Student: This site on a bacterial DUF4242 domain-containing protein mixes acidic side chains, which are costly to pull out of water, with tryptophans that offer broad nonpolar faces. How does an antibody Fv accommodate both?

The target is: MKRMKNFMVVHKDPKVSWDKVEENWSKMVDLEPATWLRTYYNVDQKIRFCLWLAPNEEALKKIFADFHIAWESILEVEETIPDIWAKKYPSKRCSLR

The starting Fv is: VH: QVQLVQSGSELKKPGASVKVSCKASGYNVRVGVINWVRQAPGQGLEWMGWINRETGKPTYAQGFTGRFVFSLDTSVSTAYLQISSLKAEDTAVYYCARSKVFQRRSGYTAAGRMVWGQGTTVTVSS VL: DIQMTQSPSTLSASVGDRVTITCRASQSIRSYLAWYQQKPGKAPKLLIYKADTLNSGVPSRFSGSGSGTEFTLTISSLQPDDFATYYCQQGYNVPFTFGQGTKLEIK

The predicted pose of the binder on its target:
């Protein structure tokens, strides 16, 4: 019933350091129910993509406001992995690629 | 709230194997790593390594890269420690403990609240 | 590997005393330090994490301080329930090493 959802949060902060990212993680690590899972960082464009589990977007907005963290967008996402598709659809038509 | 329940005590002979289980319960139990910690009789706490619950990838401390195997069964939210070719020196209490970690470029940080299992005594004697 | 050295190894004290236990890291661990209490036959109990954050349900007479390489656990007024062995553990990098322990005994 109370389902956690995946959110991709985009941050564009050209001055952020890995030390600052780790500091923010250490301050937020015990948050519940929301959980920061991982970050993907584009070095050239200075864009972070942070994957979160959260019940809704409003929970994330409150966290970022409380910790004074700016964000560009918060998008609900679903994750798929090619290996999962191969296991779920073992039929020969998908396999012939 | 996360809880970790370990399997019962084991009495083994040298050369045998043992498999200790650590079952996680509670909401969001799949997040983080399961650490394994050894405490020999009258001794301090020794970090053996961990298994990442998301990837299933184990990391072993030096000295635990041989006869010690960490594994995971996500379908029942259970982590396992297997010790093969048991020696008398393996007599200890073995704890599992859940923590959250942050991967840095040069390592891993654990800062959050760690949750411990009750421990499993493994006794190895002839 | 980061070595954690506790002092003293054994501490004798009376109920009501202020007690301080020290933990030193061989290199900076920033604030990634936890304190545990352990009684015989029991799992370690988390007291303090992130150097100074009191775990839920732990009495306020316990406090932690320090950063970098030097850390202290303080019990402001020792109670009978506080006689135990105390361990520090660094969480800065693997292996997540423990101090050797401090046994707190009744005087």

Tutor: The structures and binding effects here are all computed, and none is measured. Numbering runs sequentially along each chain; antibody residues carry VH or VL, and unlabelled ones are the target's.

Initially, CDR-H3 lies against a target helix, with VH Phe102 on Trp25, VH Arg105 on Trp18, and VH Arg104 salt-bridged to Glu22. VL Arg30 pairs with Asp19 and Glu22, and VH Glu54 with Arg38. Each design is compared with the baseline, the best so far.

Student: What happens to binding with VH arginine 105 to lysine and VL tyrosine 32 to glutamate?

Tutor: It is predicted to improve, and both mutations enter the baseline. VH Lys105 stays against Trp18, adding a salt bridge to Asp19 and a hydrogen bond from its backbone to Glu22. In CDR-L1, VL Glu32 hydrogen-bonds to Ser26, giving up the tyrosine's contacts with Glu22. The pose shifts, and VH Arg98 and VH Lys100 both pair with the target's Glu32. Better charge pairing may explain the gain, but neither mutation can be credited alone.

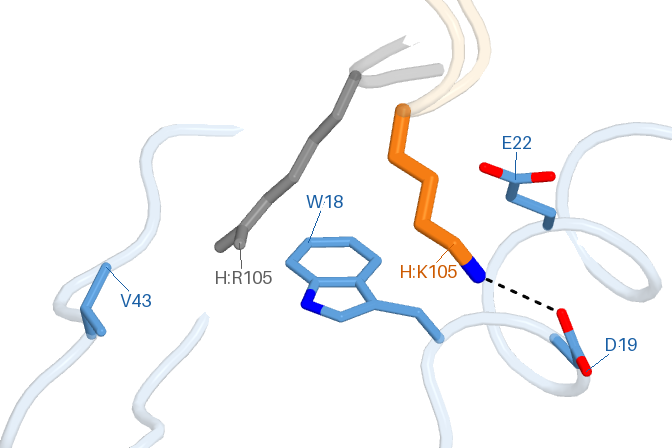
VH arginine 105 to lysine, with the old side chain gray, the new one orange, and target Trp18, Asp19, Glu22 and Val43 blue. Each close-up shows one of several predicted models, with close polar atoms joined by dashes; a bond that most other predictions lack is treated as absent in the text.

Student: Characterise the outcome of VH valine 101 to threonine with VH arginine 113 to histidine.

Tutor: Greatly impaired predicted binding. Within CDR-H3, VH Val101 only grazes Val29, whereas VH Arg113 lies against Asp30 and hydrogen-bonds with it. A shorter, mostly neutral histidine may suit that acid poorly, though the design has no reliable pose to inspect.

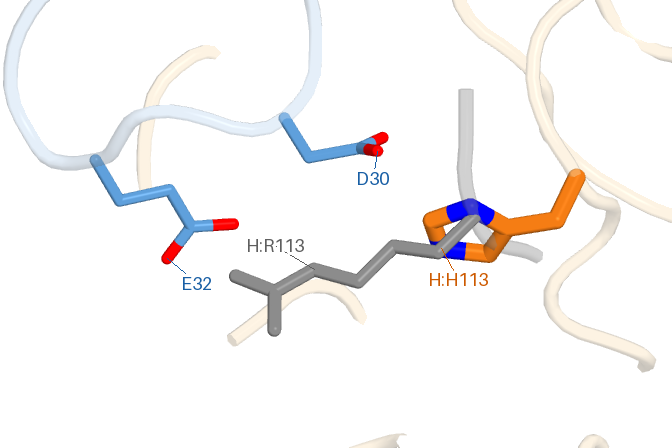
VH arginine 113 to histidine, beside target Asp30 and Glu32.

Student: Is VH lysine 57 to glutamate with VH threonine 109 to aspartate a gain or a loss?

Tutor: Seemingly a large loss, with no dependable pose predicted. Neither original residue, in CDR-H2 and CDR-H3 respectively, touches the target consistently in the baseline, so lost contacts don't explain it. Both mutations add negative charge, which an acidic site may repel.

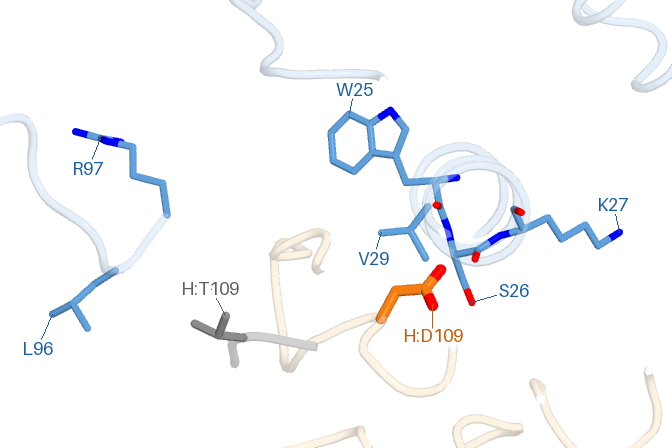
VH threonine 109 to aspartate, overlaid on the baseline pose near target Trp25, Ser26, Lys27 and Val29.

Student: Where does VH tyrosine 27 to arginine with VH arginine 104 to histidine land relative to the baseline?

Tutor: Far below it in the predictions, and its placement is uncertain. In the baseline, VH Tyr27 of CDR-H1 rests on Pro33, and VH Arg104 pairs with Glu22. Histidine probably cannot maintain that salt bridge, though removing the ring from the proline could also matter.

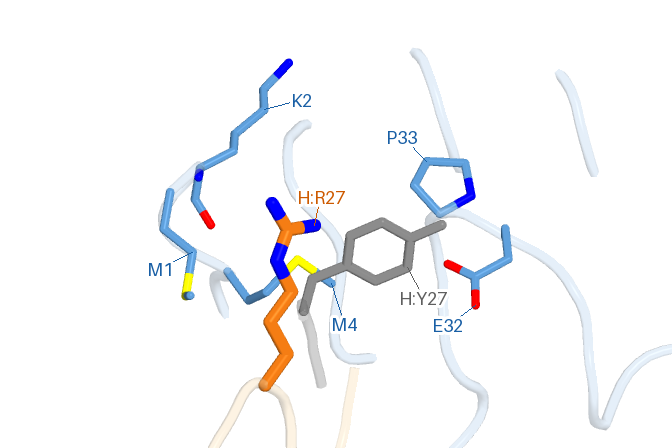
VH tyrosine 27 to arginine, near target Met1, Glu32 and Pro33.

Student: What happens with VH arginine 113 to leucine and VL lysine 50 to arginine?

Tutor: Predicted binding gets much weaker. Both original residues engage Asp30, with VL Lys50 in CDR-L2 supplying a salt bridge while also bonding to the Ser26 backbone. No trustworthy pose emerges, but leucine offers the acid no polar side chain, and the bulkier arginine may not fit where lysine does.

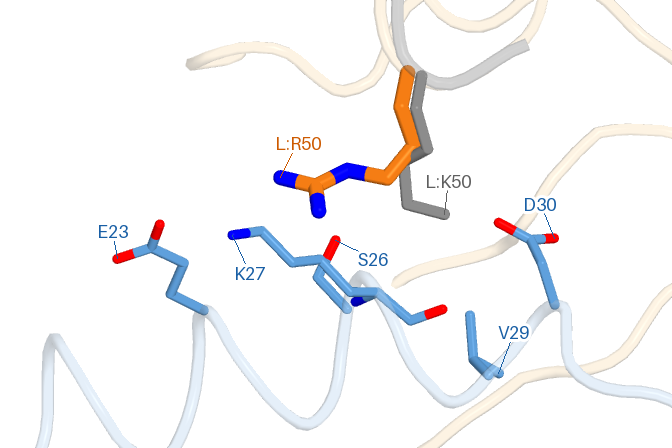
VL lysine 50 to arginine, overlaid on the baseline pose near target Ser26, Lys27 and Asp30.

Student: Characterise VH phenylalanine 102 to tryptophan with VL tyrosine 49 to asparagine.

Tutor: Essentially unchanged predicted binding, so the baseline stays. The larger ring keeps Trp25, Ser26 and Val29 and also reaches Glu22 and Trp36. At framework position VL 49, a hydrogen bond to Asp30 replaces packing against it. Losses elsewhere, including the salt bridge from VH Lys105 to Asp19, may offset these additions.

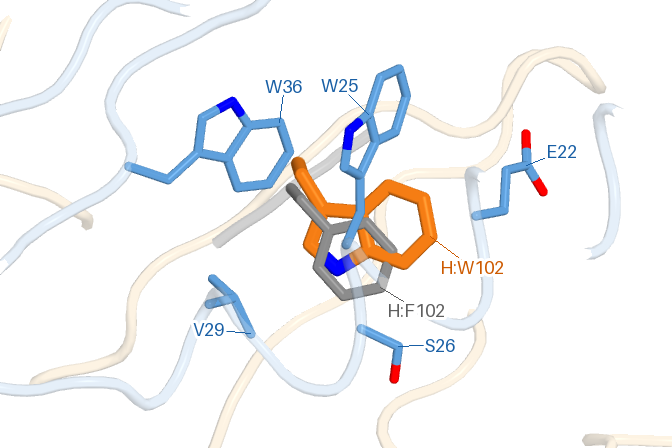
VH phenylalanine 102 to tryptophan, among target Glu22, Trp25, Ser26, Val29 and Trp36.

Student: Is VH asparagine 28 to tryptophan with VL lysine 50 to asparagine a gain or a loss?

Tutor: A large predicted loss, without a settled pose. VH Asn28 hydrogen-bonds to Thr35 and the Pro33 backbone, which a bulky tryptophan is unlikely to reproduce. Asparagine at VL 50 removes the charge that pairs with Asp30. Either could be responsible.

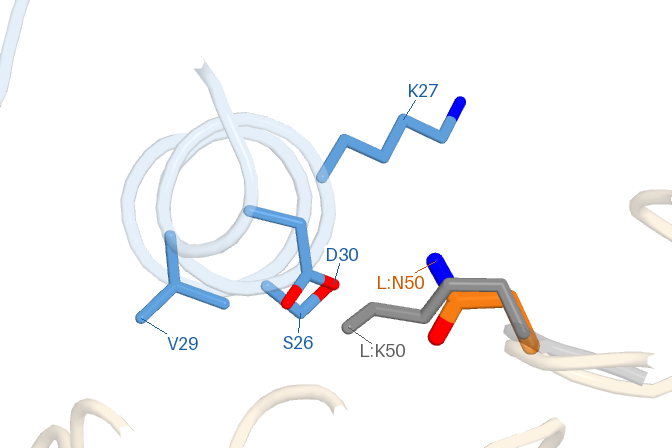
VL lysine 50 to asparagine, beside target Ser26, Lys27 and Asp30.

Student: Where does VH asparagine 28 to arginine with VH arginine 104 to phenylalanine land?

Tutor: Below the baseline, as modelled. VH Arg28 loses the asparagine's hydrogen bonds and finds no lasting partner. VH Phe104 lies against Glu22 and Trp25 but cannot form a salt bridge. The pose moves, separating VH Lys105 from Asp19 and VH Val31 from Leu37. The added aromatic contact apparently fails to repay these losses.

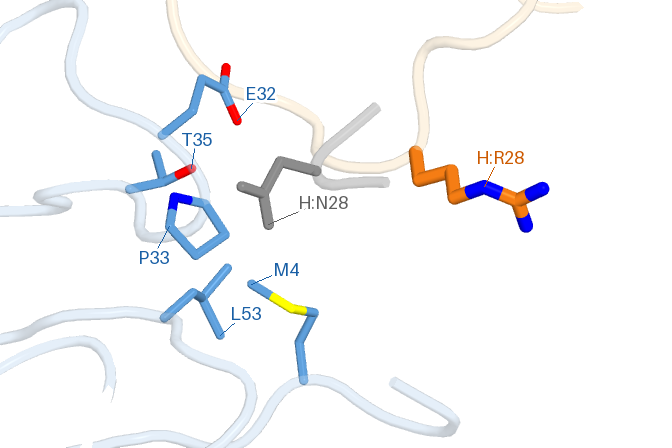
VH asparagine 28 to arginine, near target Glu32, Pro33 and Thr35.

Student: What happens with VH lysine 57 to leucine and VH arginine 113 to histidine?

Tutor: Binding is expected to weaken sharply, and the new contacts are unresolved. VH Lys57 has no regular partner to lose. Histidine at VH 113 now features in two poor designs with different companions, which suggests that the arginine's hold on Asp30 matters.

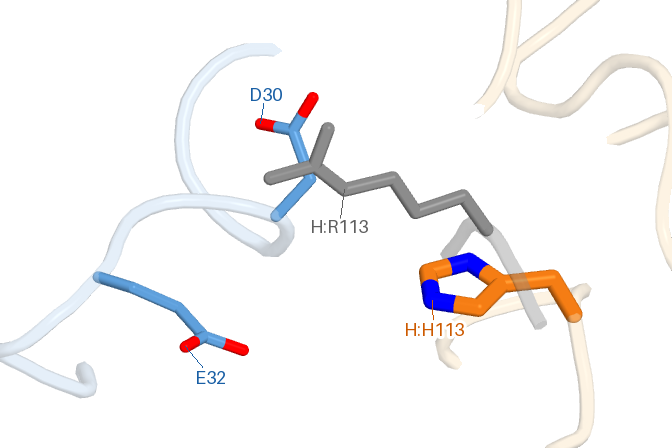
VH arginine 113 to histidine, with target Asp30 and Glu32.

Student: Characterise VH arginine 104 to lysine with VH lysine 105 to arginine.

Tutor: Severely impaired binding in the prediction, with no clear pose. The baseline pair forms salt bridges to Glu22 and Asp19. Swapping them preserves net charge, so side-chain reach and hydrogen-bond geometry probably count too.

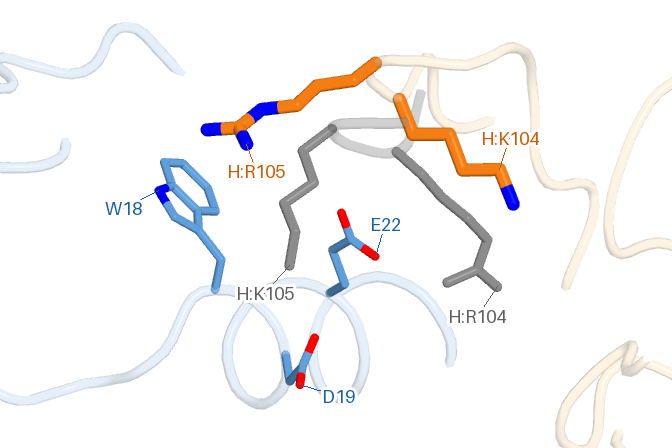
VH lysine 105 to arginine and VH arginine 104 to lysine, overlaid on the baseline pose near target Trp18, Asp19 and Glu22.

Student: Is VH lysine 105 to arginine with VL lysine 50 to histidine a gain or a loss?

Tutor: A predicted gain, and both join the baseline. The restored VH Arg105 gives up the Asp19 salt bridge but spreads across Tyr41 and Val43 as well as Trp18. VL His50 lacks the lysine's bridge to Asp30, yet hydrogen-bonds to Ser26 and sits against it and Lys27. Packing by these flat side chains may outweigh the lost charge pairs, including VH Lys100 with Glu32. This also casts suspicion on VH Lys104 in the preceding swap.

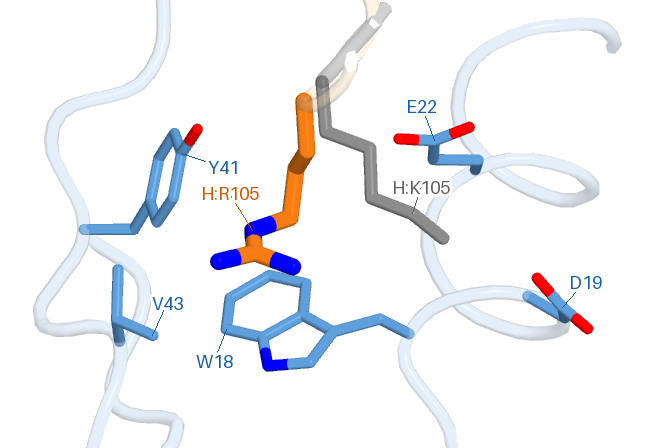
VH lysine 105 to arginine, among target Trp18, Asp19, Glu22, Tyr41 and Val43.

Student: Where does VH arginine 98 to lysine with VH arginine 105 to tyrosine land?

Tutor: Far below the baseline in predicted binding. VH Tyr105 keeps all the arginine's partners, and VH Lys98 loses only a faint contact with Glu32, so the contacts explain little. Removing a positive charge near the acidic helix may contribute.

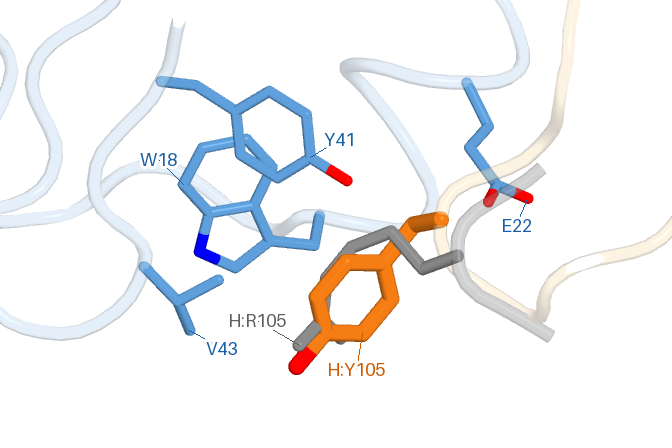
VH arginine 105 to tyrosine, among target Trp18, Glu22, Tyr41 and Val43.

Student: What happens with VH valine 101 to tyrosine and VL histidine 50 to threonine?

Tutor: Computed binding gets much weaker. Despite its size, VH Tyr101 still only brushes Val29. VL Thr50 loses the histidine's contacts with Ser26 and Lys27, perhaps because it is too short. That is a plausible cost, even though VH Tyr27 regains Pro33.

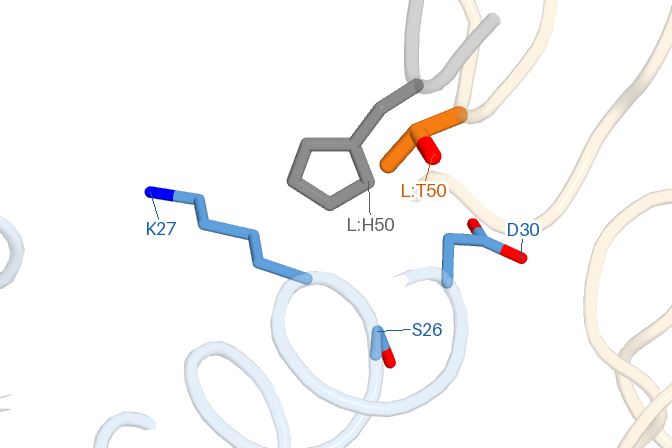
VL histidine 50 to threonine, near target Ser26, Lys27 and Asp30.

Student: Characterise VH tyrosine 27 to phenylalanine with VH lysine 100 to glutamine.

Tutor: Strongly impaired predicted binding, with the Fv not reliably placed. VH Tyr27 has no stable contact in this baseline, while VH Lys100 lies along Val29 and hydrogen-bonds to the Leu31 backbone. Glutamine, shorter and uncharged near the target's Glu32, seems the likelier cause.

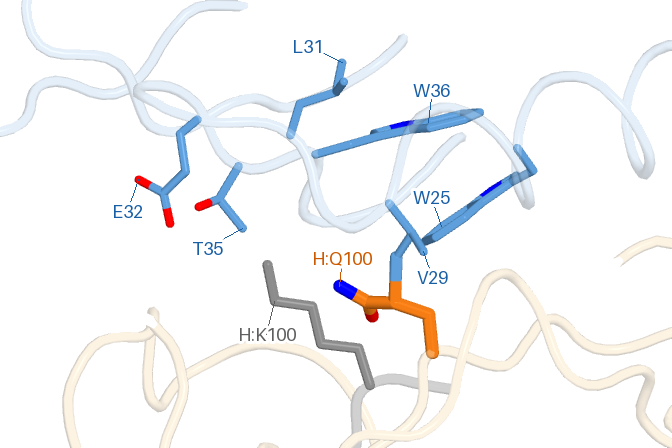
VH lysine 100 to glutamine, near target Val29, Leu31 and Glu32.

Student: Is VH arginine 113 to lysine with VL tyrosine 49 to lysine a gain or a loss?

Tutor: A large loss, by the predictions. VL Lys49 trades packing for a salt bridge with Asp30, but VH Lys113 keeps only its own backbone's bond to that residue. The pose shifts, and VH Arg104 loses its bridge to Glu22, VH Lys100 its bond to Leu31, and VH Phe102 its contact with Val29. A new charge pair seems poor compensation for unsettling CDR-H3.

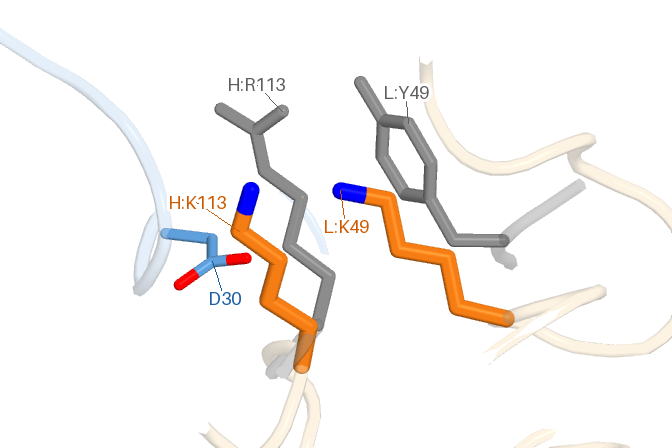
VH arginine 113 to lysine and VL tyrosine 49 to lysine, beside target Asp30.

Student: Where does VH valine 31 to proline with VH arginine 113 to isoleucine land?

Tutor: Far below the baseline, with no convincing pose predicted. VH Val31 hardly reaches Leu37, although proline could distort CDR-H1. Isoleucine's side chain cannot hydrogen-bond to Asp30, and the result matches every other design that replaces VH Arg113.

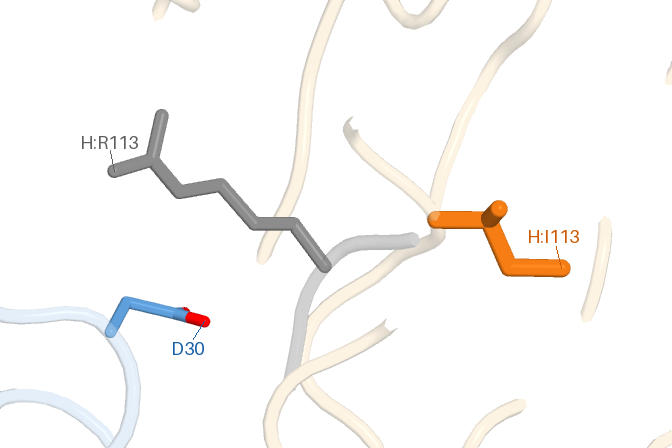
VH arginine 113 to isoleucine, overlaid on the baseline pose beside target Asp30.

Student: What happens with VH asparagine 28 to tyrosine and VL tyrosine 49 to aspartate?

Tutor: Modelled binding gets weaker. At VH 28, neither residue holds the target here. VL Asp49 puts a negative charge beside Asp30 where the ring rested, and VH Arg113 loses its bond to the Asp30 backbone. Repulsion between the acids is a reasonable explanation.

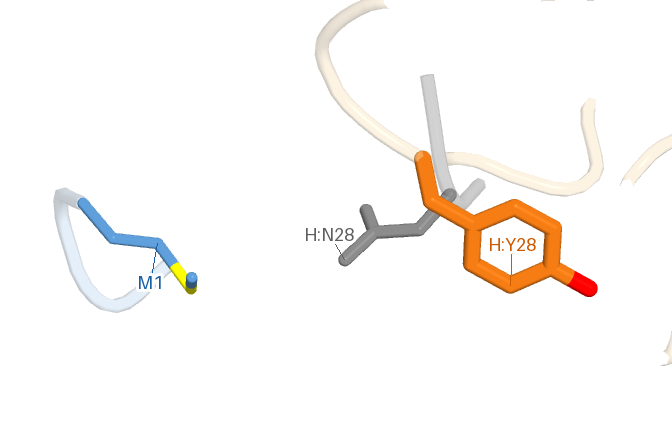
VH asparagine 28 to tyrosine, with target Met1.

Student: Characterise VH tyrosine 27 to methionine with VH arginine 53 to leucine.

Tutor: Improved predicted binding, and both are kept. Flexible, nonpolar VH Met27 settles against Met1, where the tyrosine has no persistent contact. In CDR-H2, VH 53 has no steady partner before or after, so contacts cannot explain any share it has in the gain.

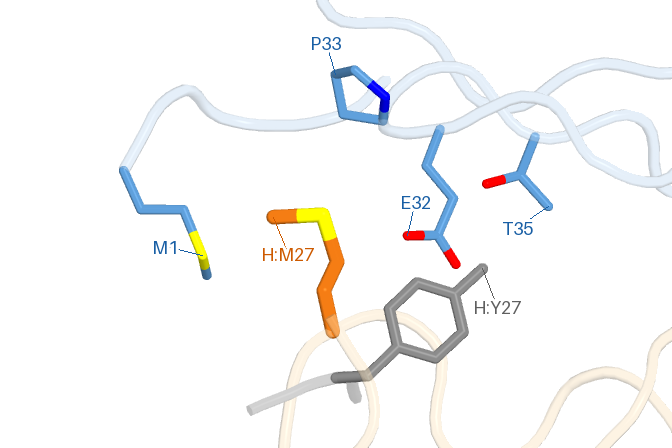
VH tyrosine 27 to methionine, near target Met1, Glu32, Pro33 and Thr35.

Student: Which design is best overall?

Tutor: This last one: VH: QVQLVQSGSELKKPGASVKVSCKASGMNVRVGVINWVRQAPGQGLEWMGWINLETGKPTYAQGFTGRFVFSLDTSVSTAYLQISSLKAEDTAVYYCARSKVFQRRSGYTAAGRMVWGQGTTVTVSS VL: DIQMTQSPSTLSASVGDRVTITCRASQSIRSELAWYQQKPGKAPKLLIYHADTLNSGVPSRFSGSGSGTEFTLTISSLQPDDFATYYCQQGYNVPFTFGQGTKLEIK

It carries VH tyrosine 27 to methionine, VH arginine 53 to leucine, VL tyrosine 32 to glutamate and VL lysine 50 to histidine, with VH 105 back at arginine. Its predicted binding is far better than the starting design's, and confidence in its modelled interface is moderate.

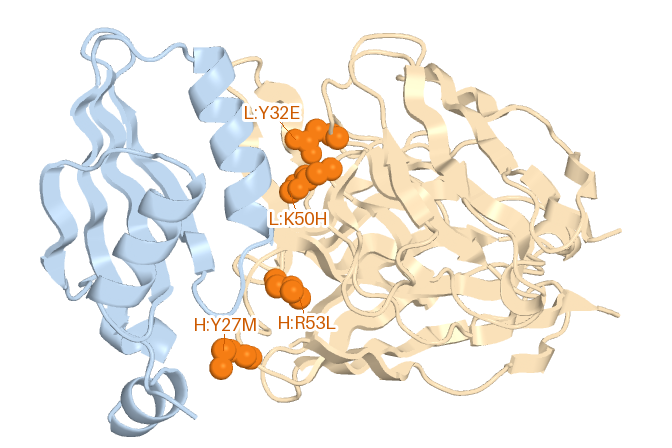
The whole final complex, with the target pale blue, the Fv pale orange, and side chains that differ from the start as orange spheres.

Student: What does this target want from a binder?

Tutor: The predictions favor a positive CDR-H3 fitted to the target's acids: VH Arg104 at Glu22, VH Arg113 at Asp30, and VH Arg98 and VH Lys100 at Glu32. They also favor flat groups on the nonpolar patches, with an aromatic ring at VH 102 against Trp25 and Val29, and VH Arg105 across Trp18 and Tyr41.

Around that core, the favored design has hydrogen-bonding partners for Ser26 in VL Glu32 and VL His50, neutral VL Tyr49 against Asp30, and nonpolar VH Met27 against Met1. The salt bridges from VL Arg30 and VH Glu54 persist, though no mutation tests them.

The predictions discourage placing an acid beside Asp30, replacing VH Arg104 or VH Arg113, and treating lysine and arginine as interchangeable. Because the mutations come in pairs, each preference at a single position remains an inference.